Researcher: The target is a DUF192 domain-containing protein from Verrucomicrobiota.

Target: MKRLSVLLLACVCTLLTACPKPPASPGASASADPTESGQPQPKLPTIKLWLGAHEMVTEIARTPIEHQVGMMWRTNMAEMEGMIFIFDEPGRRSFWMRNTLVPLDIAYIGPDGTLLEVHAAQPRNETPLPSESDRVQFVLETRQGWFQRNNVKPGMLIRTEKGSLPETFFRRR

Starting binder: DDDDEEEEEDEEQKSILFRFLEFNIKKIDPKDGAEALKEAKEIAETGSLAELEKLYEKLVSEGKILVGN

Here is the predicted structure of the unmutated complex.
């Protein structure tokens, strides 16, 4: 007798799946949102960062799509690997861990390369991690706990093998 | 031919970025989201990839778009 209630539920599910496909427009094709593809982005170009006494091989995320995919769908990250996010202007940033499988530290960095804040970020947690500063211009992601393990703290200057962060990413003459 | 491929890649990247912005702007306060969405649509139709990227940066700095990881 209780199986009749299940049949009613199945009819509702069938109605949802049987909805007509909306007509395709040029921008409405089945092109996937790259953040929802289930696949990580290809490896980005790297640069060596210098943080305290340590060197990190760091992918450079520069475009909005590179920013938005970030580390999404990646299943590993080596201890001395990172991803640095480059923004054109200082500002407040709010990062999240949607579709992100590796536990991360998220470091907010000022325009001169000074480390401002480090936030521990848990996999798949979609709660925003806003910066306290409104002068964040670079964001560095590492394996979670990296900053504590390597004694790299707010106030320290982050540089690259090519110089300061602004010299490396914004020097155009 | 090389110019055609570059223009197609930019248009593809612009389309991807616009759909991303459209989806994520809808989660913003409807008042602020409606203006941002209108601006994004105008740039997607008549502007360049670079102009749409500037809008992205603005919305991120205003805290209206979350950055992925």
């Amino acid at each position: 007798m209780k199986r009749l209630s299940v049949l009613l539920l199945a009819c509702v599910c069938t109605l949802l799946t049987a909805c007509p496909k909306p007509p395709a427009s040029p921008g409405a094709s089945a092109s996937a949102d790259p953040t929802e593809s289930g696949q990580p982005q290809p490896k980005l170009p790297t640069i060596k960062l210098w943080l305290g006494a340590h060197e990190m091989v760091t992918e450079i995320a520069r475009t909005p799509i590179e920013h938005q995919v970030g580390m999404m769908w990646r299943t590993n990250m080596a201890e001395m690997e990172g991803m640095i996010f480059i923004f054109d202007e200082p500002g407040r940033r709010s990062f999240w861990m949607r579709n992100t499988l590796v536990p991360l530290d998220i470091a907010y960095i000022g325009p001169d390369g000074t480390l401002l804040e480090v936030h521990a970020a848990q996999p798949r947690n979609e709660t925003p991690l806003p910066s306290e500063s409104d002068r964040v211009q670079f964001v560095l992601e590492t394996r979670q706990g990296w900053f504590q393990r390597n004694n790299v703290k707010p106030g320290m200057l982050i540089r690259t093998e090519k110089g300061s962060l602004p010299e490396t990413f914004f020097r155009r003459r | 031919d090389d110019d055609d491929e570059e223009e197609e890649e930019d248009e593809e990247q612009k389309s991807i970025l616009f759909r991303f912005l459209e989806f994520n702007i809808k989660k913003i306060d409807p008042k602020d989201g409606a203006e941002a969405l209108k601006e994004a649509k105008e740039i997607a139709e008549t502007g360049s990839l670079a102009e749409l990227e500037k809008l992205y940066e603005k919305l991120v700095s205003e805290g209206k778009i979350l950055v992925g990881n």

Modeller: Every structure and outcome here is computed, with nothing measured in a lab.

Researcher: The binder's Leu17, in helix 1, rests against target Pro64. Does Leu17→Arg make a better binder?

Modeller: No, it is predicted to be far worse. No reliable pose emerges, but a charged side chain probably suits that nonpolar ring poorly.

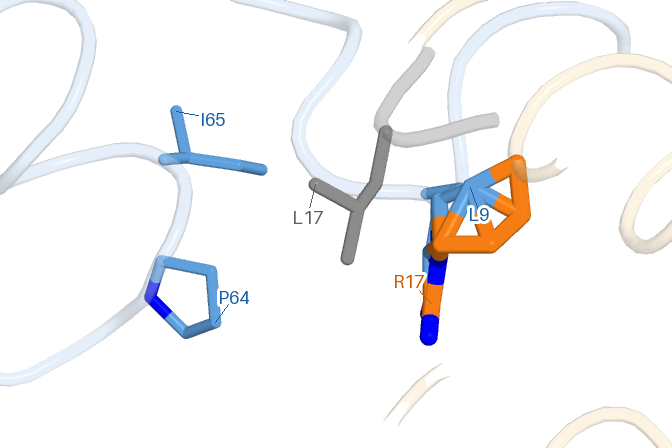
Leu17→Arg near target Pro64 and Ile65, with the old side chain gray, the new one orange and target residues blue. Only one of the repeated predictions is pictured each time, with dashes for its possible hydrogen bonds; the description keeps to bonds found in a majority of the models.

Researcher: In binder helix 3, Glu53 and Tyr56 touch target Pro64, and Tyr56 hydrogen-bonds to target His67 and Gln68. In the binder's tail, Val67 contacts target His67, Phe85 and Phe95. With Glu53→Phe/Tyr56→Met/Val67→Leu, do we lose affinity?

Modeller: Yes, predicted affinity falls. Losing the tyrosine hydroxyl may matter, but the pose is uncertain and no mutation is isolated.

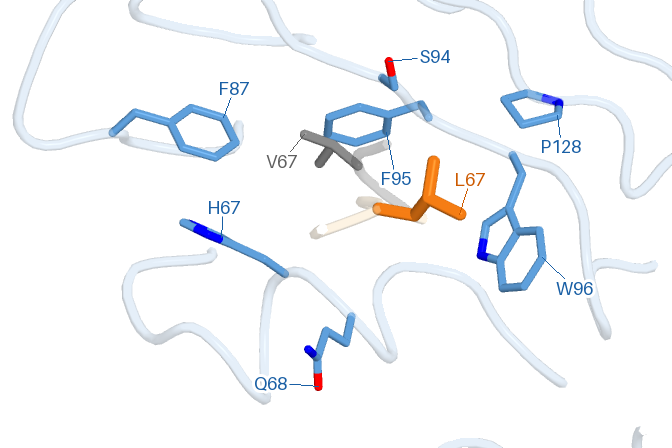
Val67→Leu beside target His67, Phe87 and Phe95.

Researcher: In helix 1, Arg19 has no steady partner and Lys27 lies near the target's like-charged Arg98. Does Arg19→Pro/Lys27→Leu/Val67→Ile disrupt association?

Modeller: Yes, modelled association is disrupted. Proline may distort the helix, though there is no dependable pose to explain the loss.

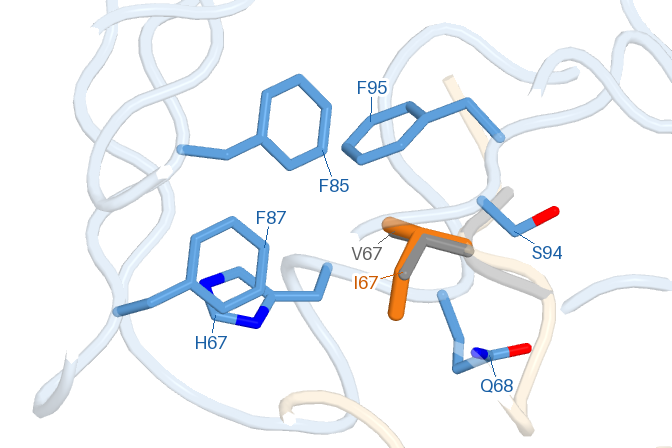
Val67→Ile beside target His67, Phe85 and Phe95.

Researcher: Binder Ile16 touches target Ile65, and Val60 grazes target Phe87, Arg92 and Arg93. The binder's last residue, Asn69, sits against target Met97, Thr100, Leu104 and Glu141. Is Ile16→Phe/Val60→Tyr/Asn69→Lys likely to harm binding?

Modeller: Yes, severe harm is predicted. The binder cannot be placed reliably; three larger side chains may crowd the interface.

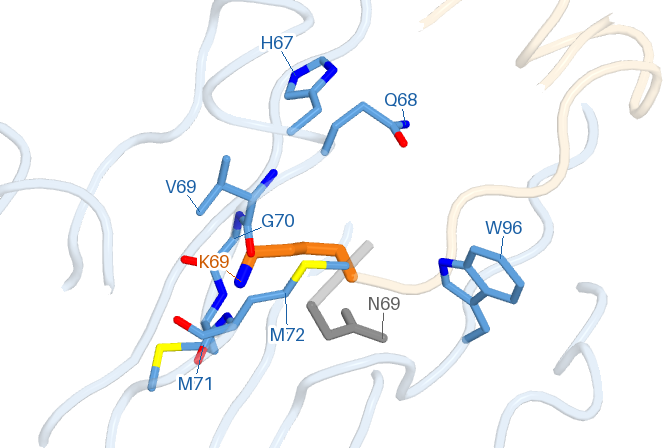
Asn69→Lys, laid onto the earlier design's pose, near target Met71, Met72 and Trp96.

Researcher: Does changing only the unpartnered arginine, Arg19→Tyr, improve the binder?

Modeller: No, the prediction is about the same. Tyrosine reaches target Ala32 and Asp33, but that loop contact apparently adds little. The starting design remains the current lead.

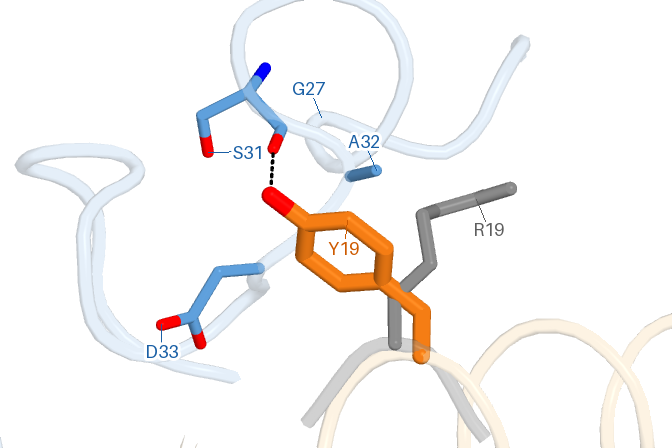
Arg19→Tyr beside target Ala32 and Asp33.

Researcher: Binder Asn69 also hydrogen-bonds to the backbone of target Met71, Met72 and Trp96. If we make Asn69→Gly, do we lose affinity?

Modeller: No, we gain a great deal of predicted affinity, and this becomes the current lead. Glycine's backbone bonds to target Met71, Trp96 and Glu141, most consistently Met71. Having no side chain probably lets the tail settle into a tight site.

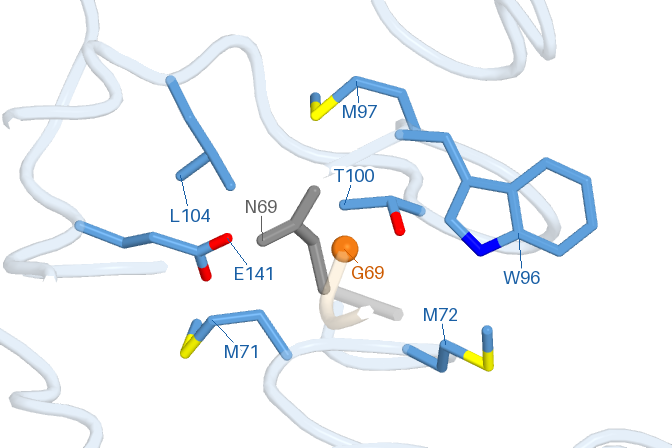
Asn69→Gly among target Met71, Trp96 and Glu141.

Researcher: Binder Glu8 and Ile28 have no steady contacts, while Leu66 in the tail lies against target Ser94, Trp96 and Pro128. Does Glu8→Ala/Ile28→Leu/Leu66→Ile disrupt association?

Modeller: No, predicted association is promoted, and all three join the current lead. Ile66 keeps those contacts and a backbone bond to target Gln68, and adds target Phe95. Its beta-branched shape may suit lying along the target chain. Ala8 and Leu28 still lack partners, but could contribute indirectly.

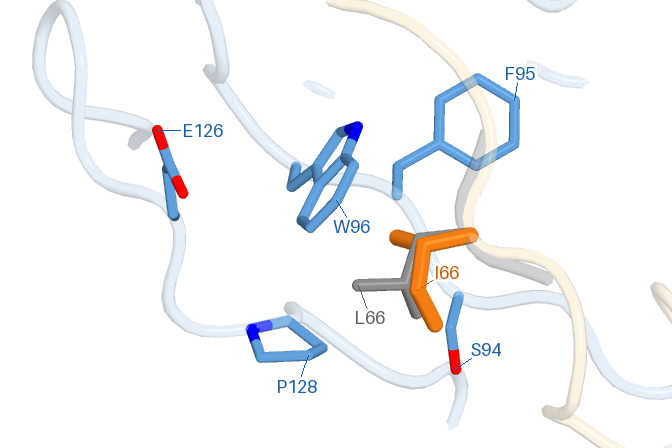
Leu66→Ile beside target Ser94, Phe95, Trp96 and Pro128.

Researcher: Binder Phe20 touches target Gln68, Glu53 touches target Pro64, and Val67 pairs its backbone with target Ser94 and Trp96. Is Phe20→Ile/Glu53→Gln/Val67→Thr likely to be harmful?

Modeller: Yes, binding is expected to suffer. Those contacts persist and Ile20 adds target Pro34 and Ile65, but binder Tyr56 loses target His67. Threonine's hydroxyl among aromatic rings may carry a cost, though this step doesn't isolate it.

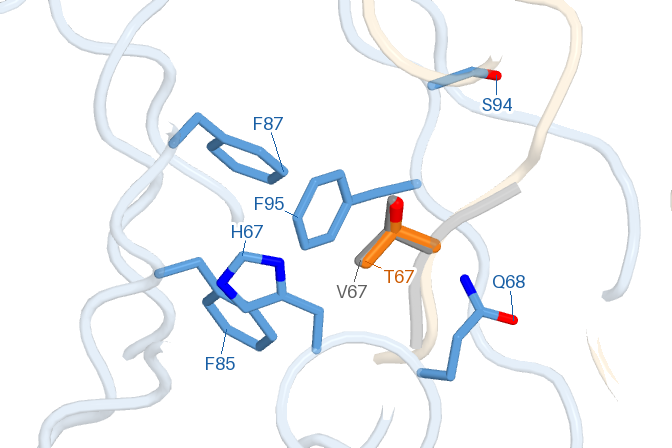
Val67→Thr among target His67, Phe85 and Phe95.

Researcher: Glu57, in helix 3, touches target Phe87 and bonds to the backbone of target Asp88 and Glu89. Binder Gly69 bonds to target Met71. Does Glu57→Trp/Val67→Thr/Gly69→Ala make a better binder?

Modeller: No, a worse one is predicted. Trp57 trades its hydrogen bonds for contact with target Pro64 and His67, Thr67 loses target Phe85 and Trp96, and Ala69 adds target Met97. The new packing apparently fails to repay what is lost.

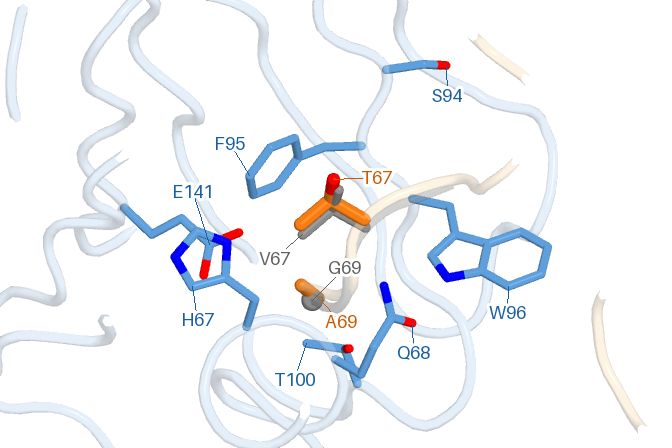
Gly69→Ala and Val67→Thr near target His67, Phe95 and Trp96.

Researcher: Binder Asp4 has no steady contact, unlike Glu53 at target Pro64 and Glu57 at target Phe87. Does Asp4→Glu/Glu53→Gln/Glu57→Trp cost affinity?

Modeller: Yes, computed affinity falls sharply. Gln53 keeps its contact, while Trp57 spreads across target Arg62, Thr63, Pro64, His67 and Phe87. Binder Tyr56 loses target His67, and Ser61 loses target Arg93, suggesting the bulky ring displaces its neighbours.

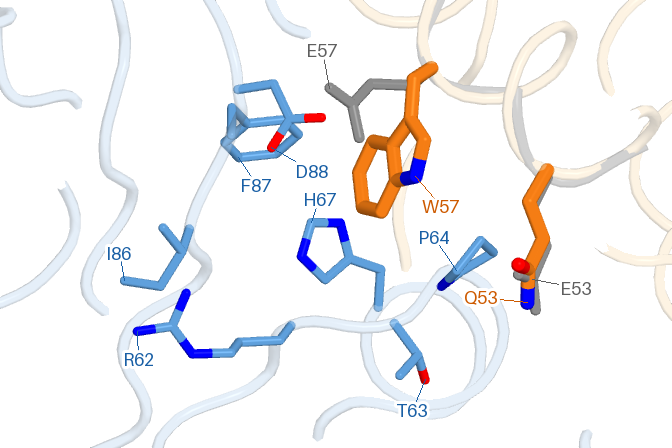
Glu57→Trp and Glu53→Gln near target Pro64, His67 and Phe87, with the old binder laid onto the new pose.

Researcher: In helix 1, Leu17 meets target Pro64, while Arg19 and Phe23 only brush target Ala32 and Asp33, respectively. Does Leu17→His/Arg19→Met/Phe23→Leu disrupt association?

Modeller: Yes, modelled association weakens. His17 and Leu23 touch the same partners and Met19 has none, but binder Ile16 loses target Ile65, and Tyr56 loses its bond to target Gln68. The more polar histidine may shift how the helix sits.

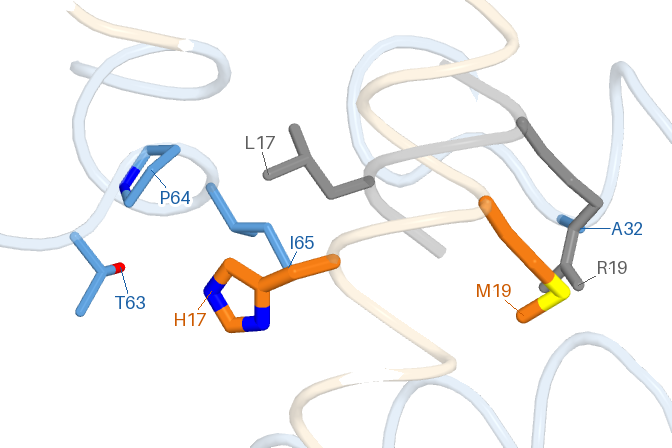
Leu17→His and Arg19→Met near target Ala32, Pro64 and Ile65.

Researcher: Binder Glu53 touches target Pro64, Val60 skims target Phe87, and Gly69 bonds to target Met71. Is Glu53→Val/Val60→Tyr/Gly69→Val likely to harm binding?

Modeller: Yes, it is predicted to be very harmful. No trustworthy pose results. Crowding at position 69 would fit the earlier gain from glycine, but Val60→Tyr has now appeared in two large losses.

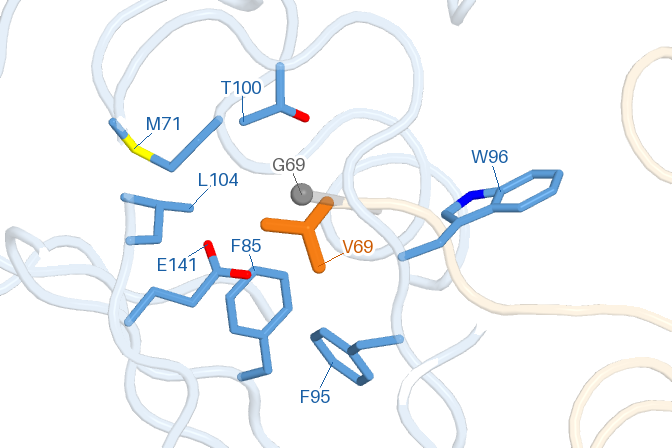
Gly69→Val among target Met71, Leu104 and Glu141.

Researcher: Binder Leu17 meets target Pro64, Ser61 bonds to target Arg93, and Val67 fills the aromatic site. Does Leu17→Val/Ser61→Asn/Val67→Ala improve the binder?

Modeller: No, the prediction is far worse. Val17 keeps its contact, and Asn61 bonds instead to target Arg92's backbone. Ala67 retains its backbone pairing but loses target His67 and Phe85, so it probably underfills the site.

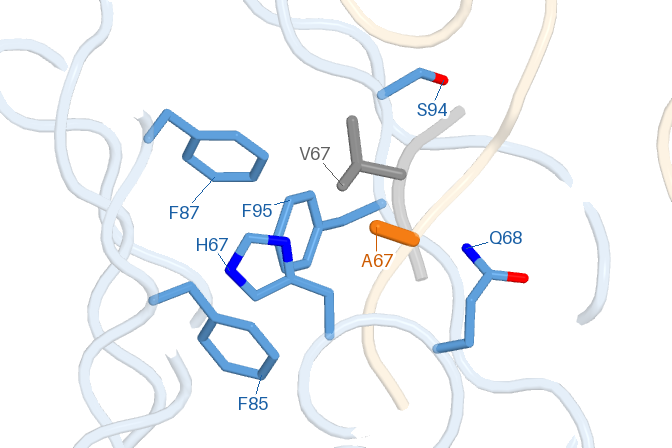
Val67→Ala among target His67, Phe85 and Phe95.

Researcher: Binder Glu53 touches target Pro64, while Tyr56 and Glu57 hydrogen-bond to the target's His67 helix and Asp88 loop. With Glu53→Asp/Tyr56→Phe/Glu57→Leu, do we lose affinity?

Modeller: Yes, expected affinity drops steeply. The pose is uncertain, but neither phenylalanine nor leucine can make those side-chain bonds, which is a plausible cause.

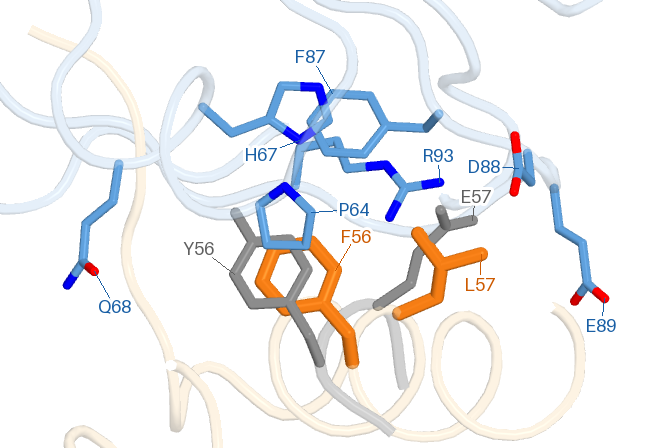
Glu57→Leu and Tyr56→Phe near target His67, Gln68 and Asp88.

Researcher: Binder Phe20, Glu57 and Val67 touch target Gln68, Phe87 and Phe95, respectively. Does Phe20→Ile/Glu57→Phe/Val67→Thr disrupt association?

Modeller: No, predicted association is about the same, and the current lead stays. Ile20 and Thr67 keep the old contacts, while Phe57 lies against target Pro64, His67 and Phe87. That packing may offset the lost glutamate bonds and Tyr56's lost hold on target His67. So threonine can be tolerated at 67.

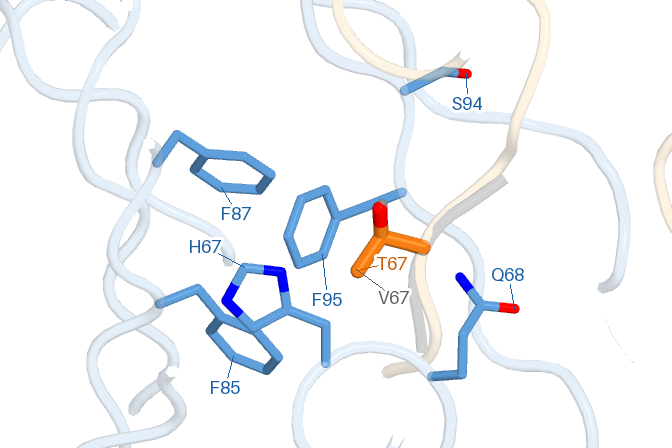
Val67→Thr beside target His67, Phe85 and Phe95.

Researcher: Binder Phe20 meets target Gln68, Lys27 is near target Arg98, and Glu57 holds the target's Asp88 loop. Is Phe20→Gln/Lys27→Gln/Glu57→Ala likely to be harmful?

Modeller: Yes, a large loss is predicted. Gln20 bonds instead to target Asp33, and Gln27 and Ala57 have no steady partners. Any relief of charge repulsion seems outweighed by lost packing and hydrogen bonds.

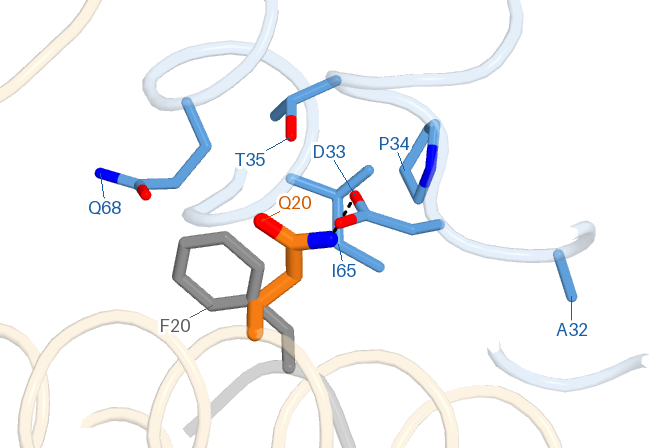
Phe20→Gln near target Asp33 and Gln68.

Researcher: Binder Arg19 brushes target Ala32, binder Ile65 grazes target Gln68 and Ser94, and Ile66 contacts target Phe95. Does Arg19→Lys/Ile65→Ala/Ile66→Leu make a better binder?

Modeller: No, a far worse one is predicted. Lys19 and Ala65 make only glancing contacts, Leu66 loses target Phe95, and Glu57 loses target Phe87 and its bond to target Asp88. Binder Ile65 may help position the tail, though its own contacts don't explain so large a drop.

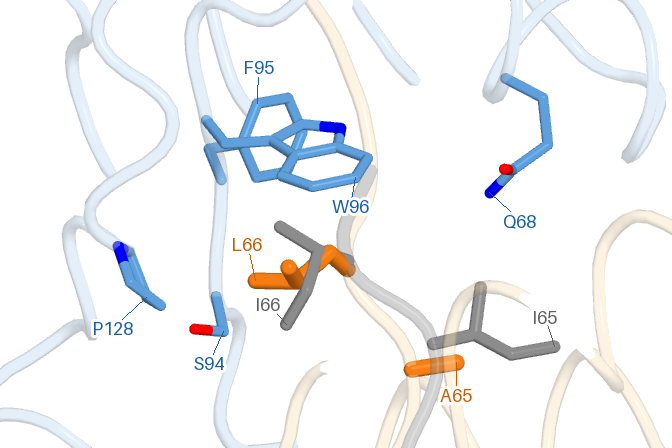
Ile66→Leu and Ile65→Ala near target Ser94, Phe95 and Trp96.

Researcher: Which design is best overall?

Modeller: The one carrying Glu8→Ala/Ile28→Leu/Leu66→Ile/Asn69→Gly. It is predicted to bind far better than the start, with a confidently modelled interface.

Final binder: DDDDEEEAEDEEQKSILFRFLEFNIKKLDPKDGAEALKEAKEIAETGSLAELEKLYEKLVSEGKIIVGG

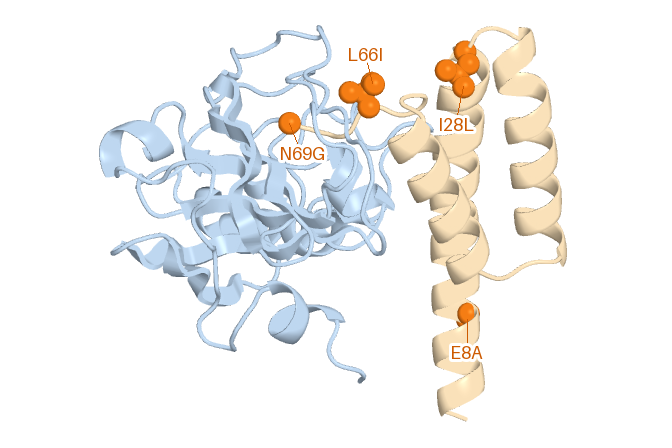
The final complex, with the target pale blue, the binder pale orange and side chains that differ from the start as orange spheres.

Researcher: What does this target want from a binder?

Modeller: The predictions favor a tail that pairs its backbone with target Ser94, Trp96, His67 and Met71. Glycine at binder position 69 is the clearest preference, being the only isolated gain. Combined mutations suggest isoleucine at 65 and 66, and valine at 67 for the aromatic site, where threonine is sometimes tolerated.

In helix 3, they favor hydrogen-bonding side chains: Tyr56 for target His67 and Gln68, Glu57 for the target's Asp88 loop, and Ser61 for target Arg93. Phenylalanine at 57 passes in one combination. In helix 1, they favor hydrophobic Ile16, Leu17 and Phe20 over target Ile65, Pro64 and Gln68.

They disfavor arginine at binder position 17 and, less certainly, bulk at 69, tyrosine at 60, tryptophan at 57, and alanine at 57, 65 or 67. Extra contacts alone don't reliably improve predicted binding.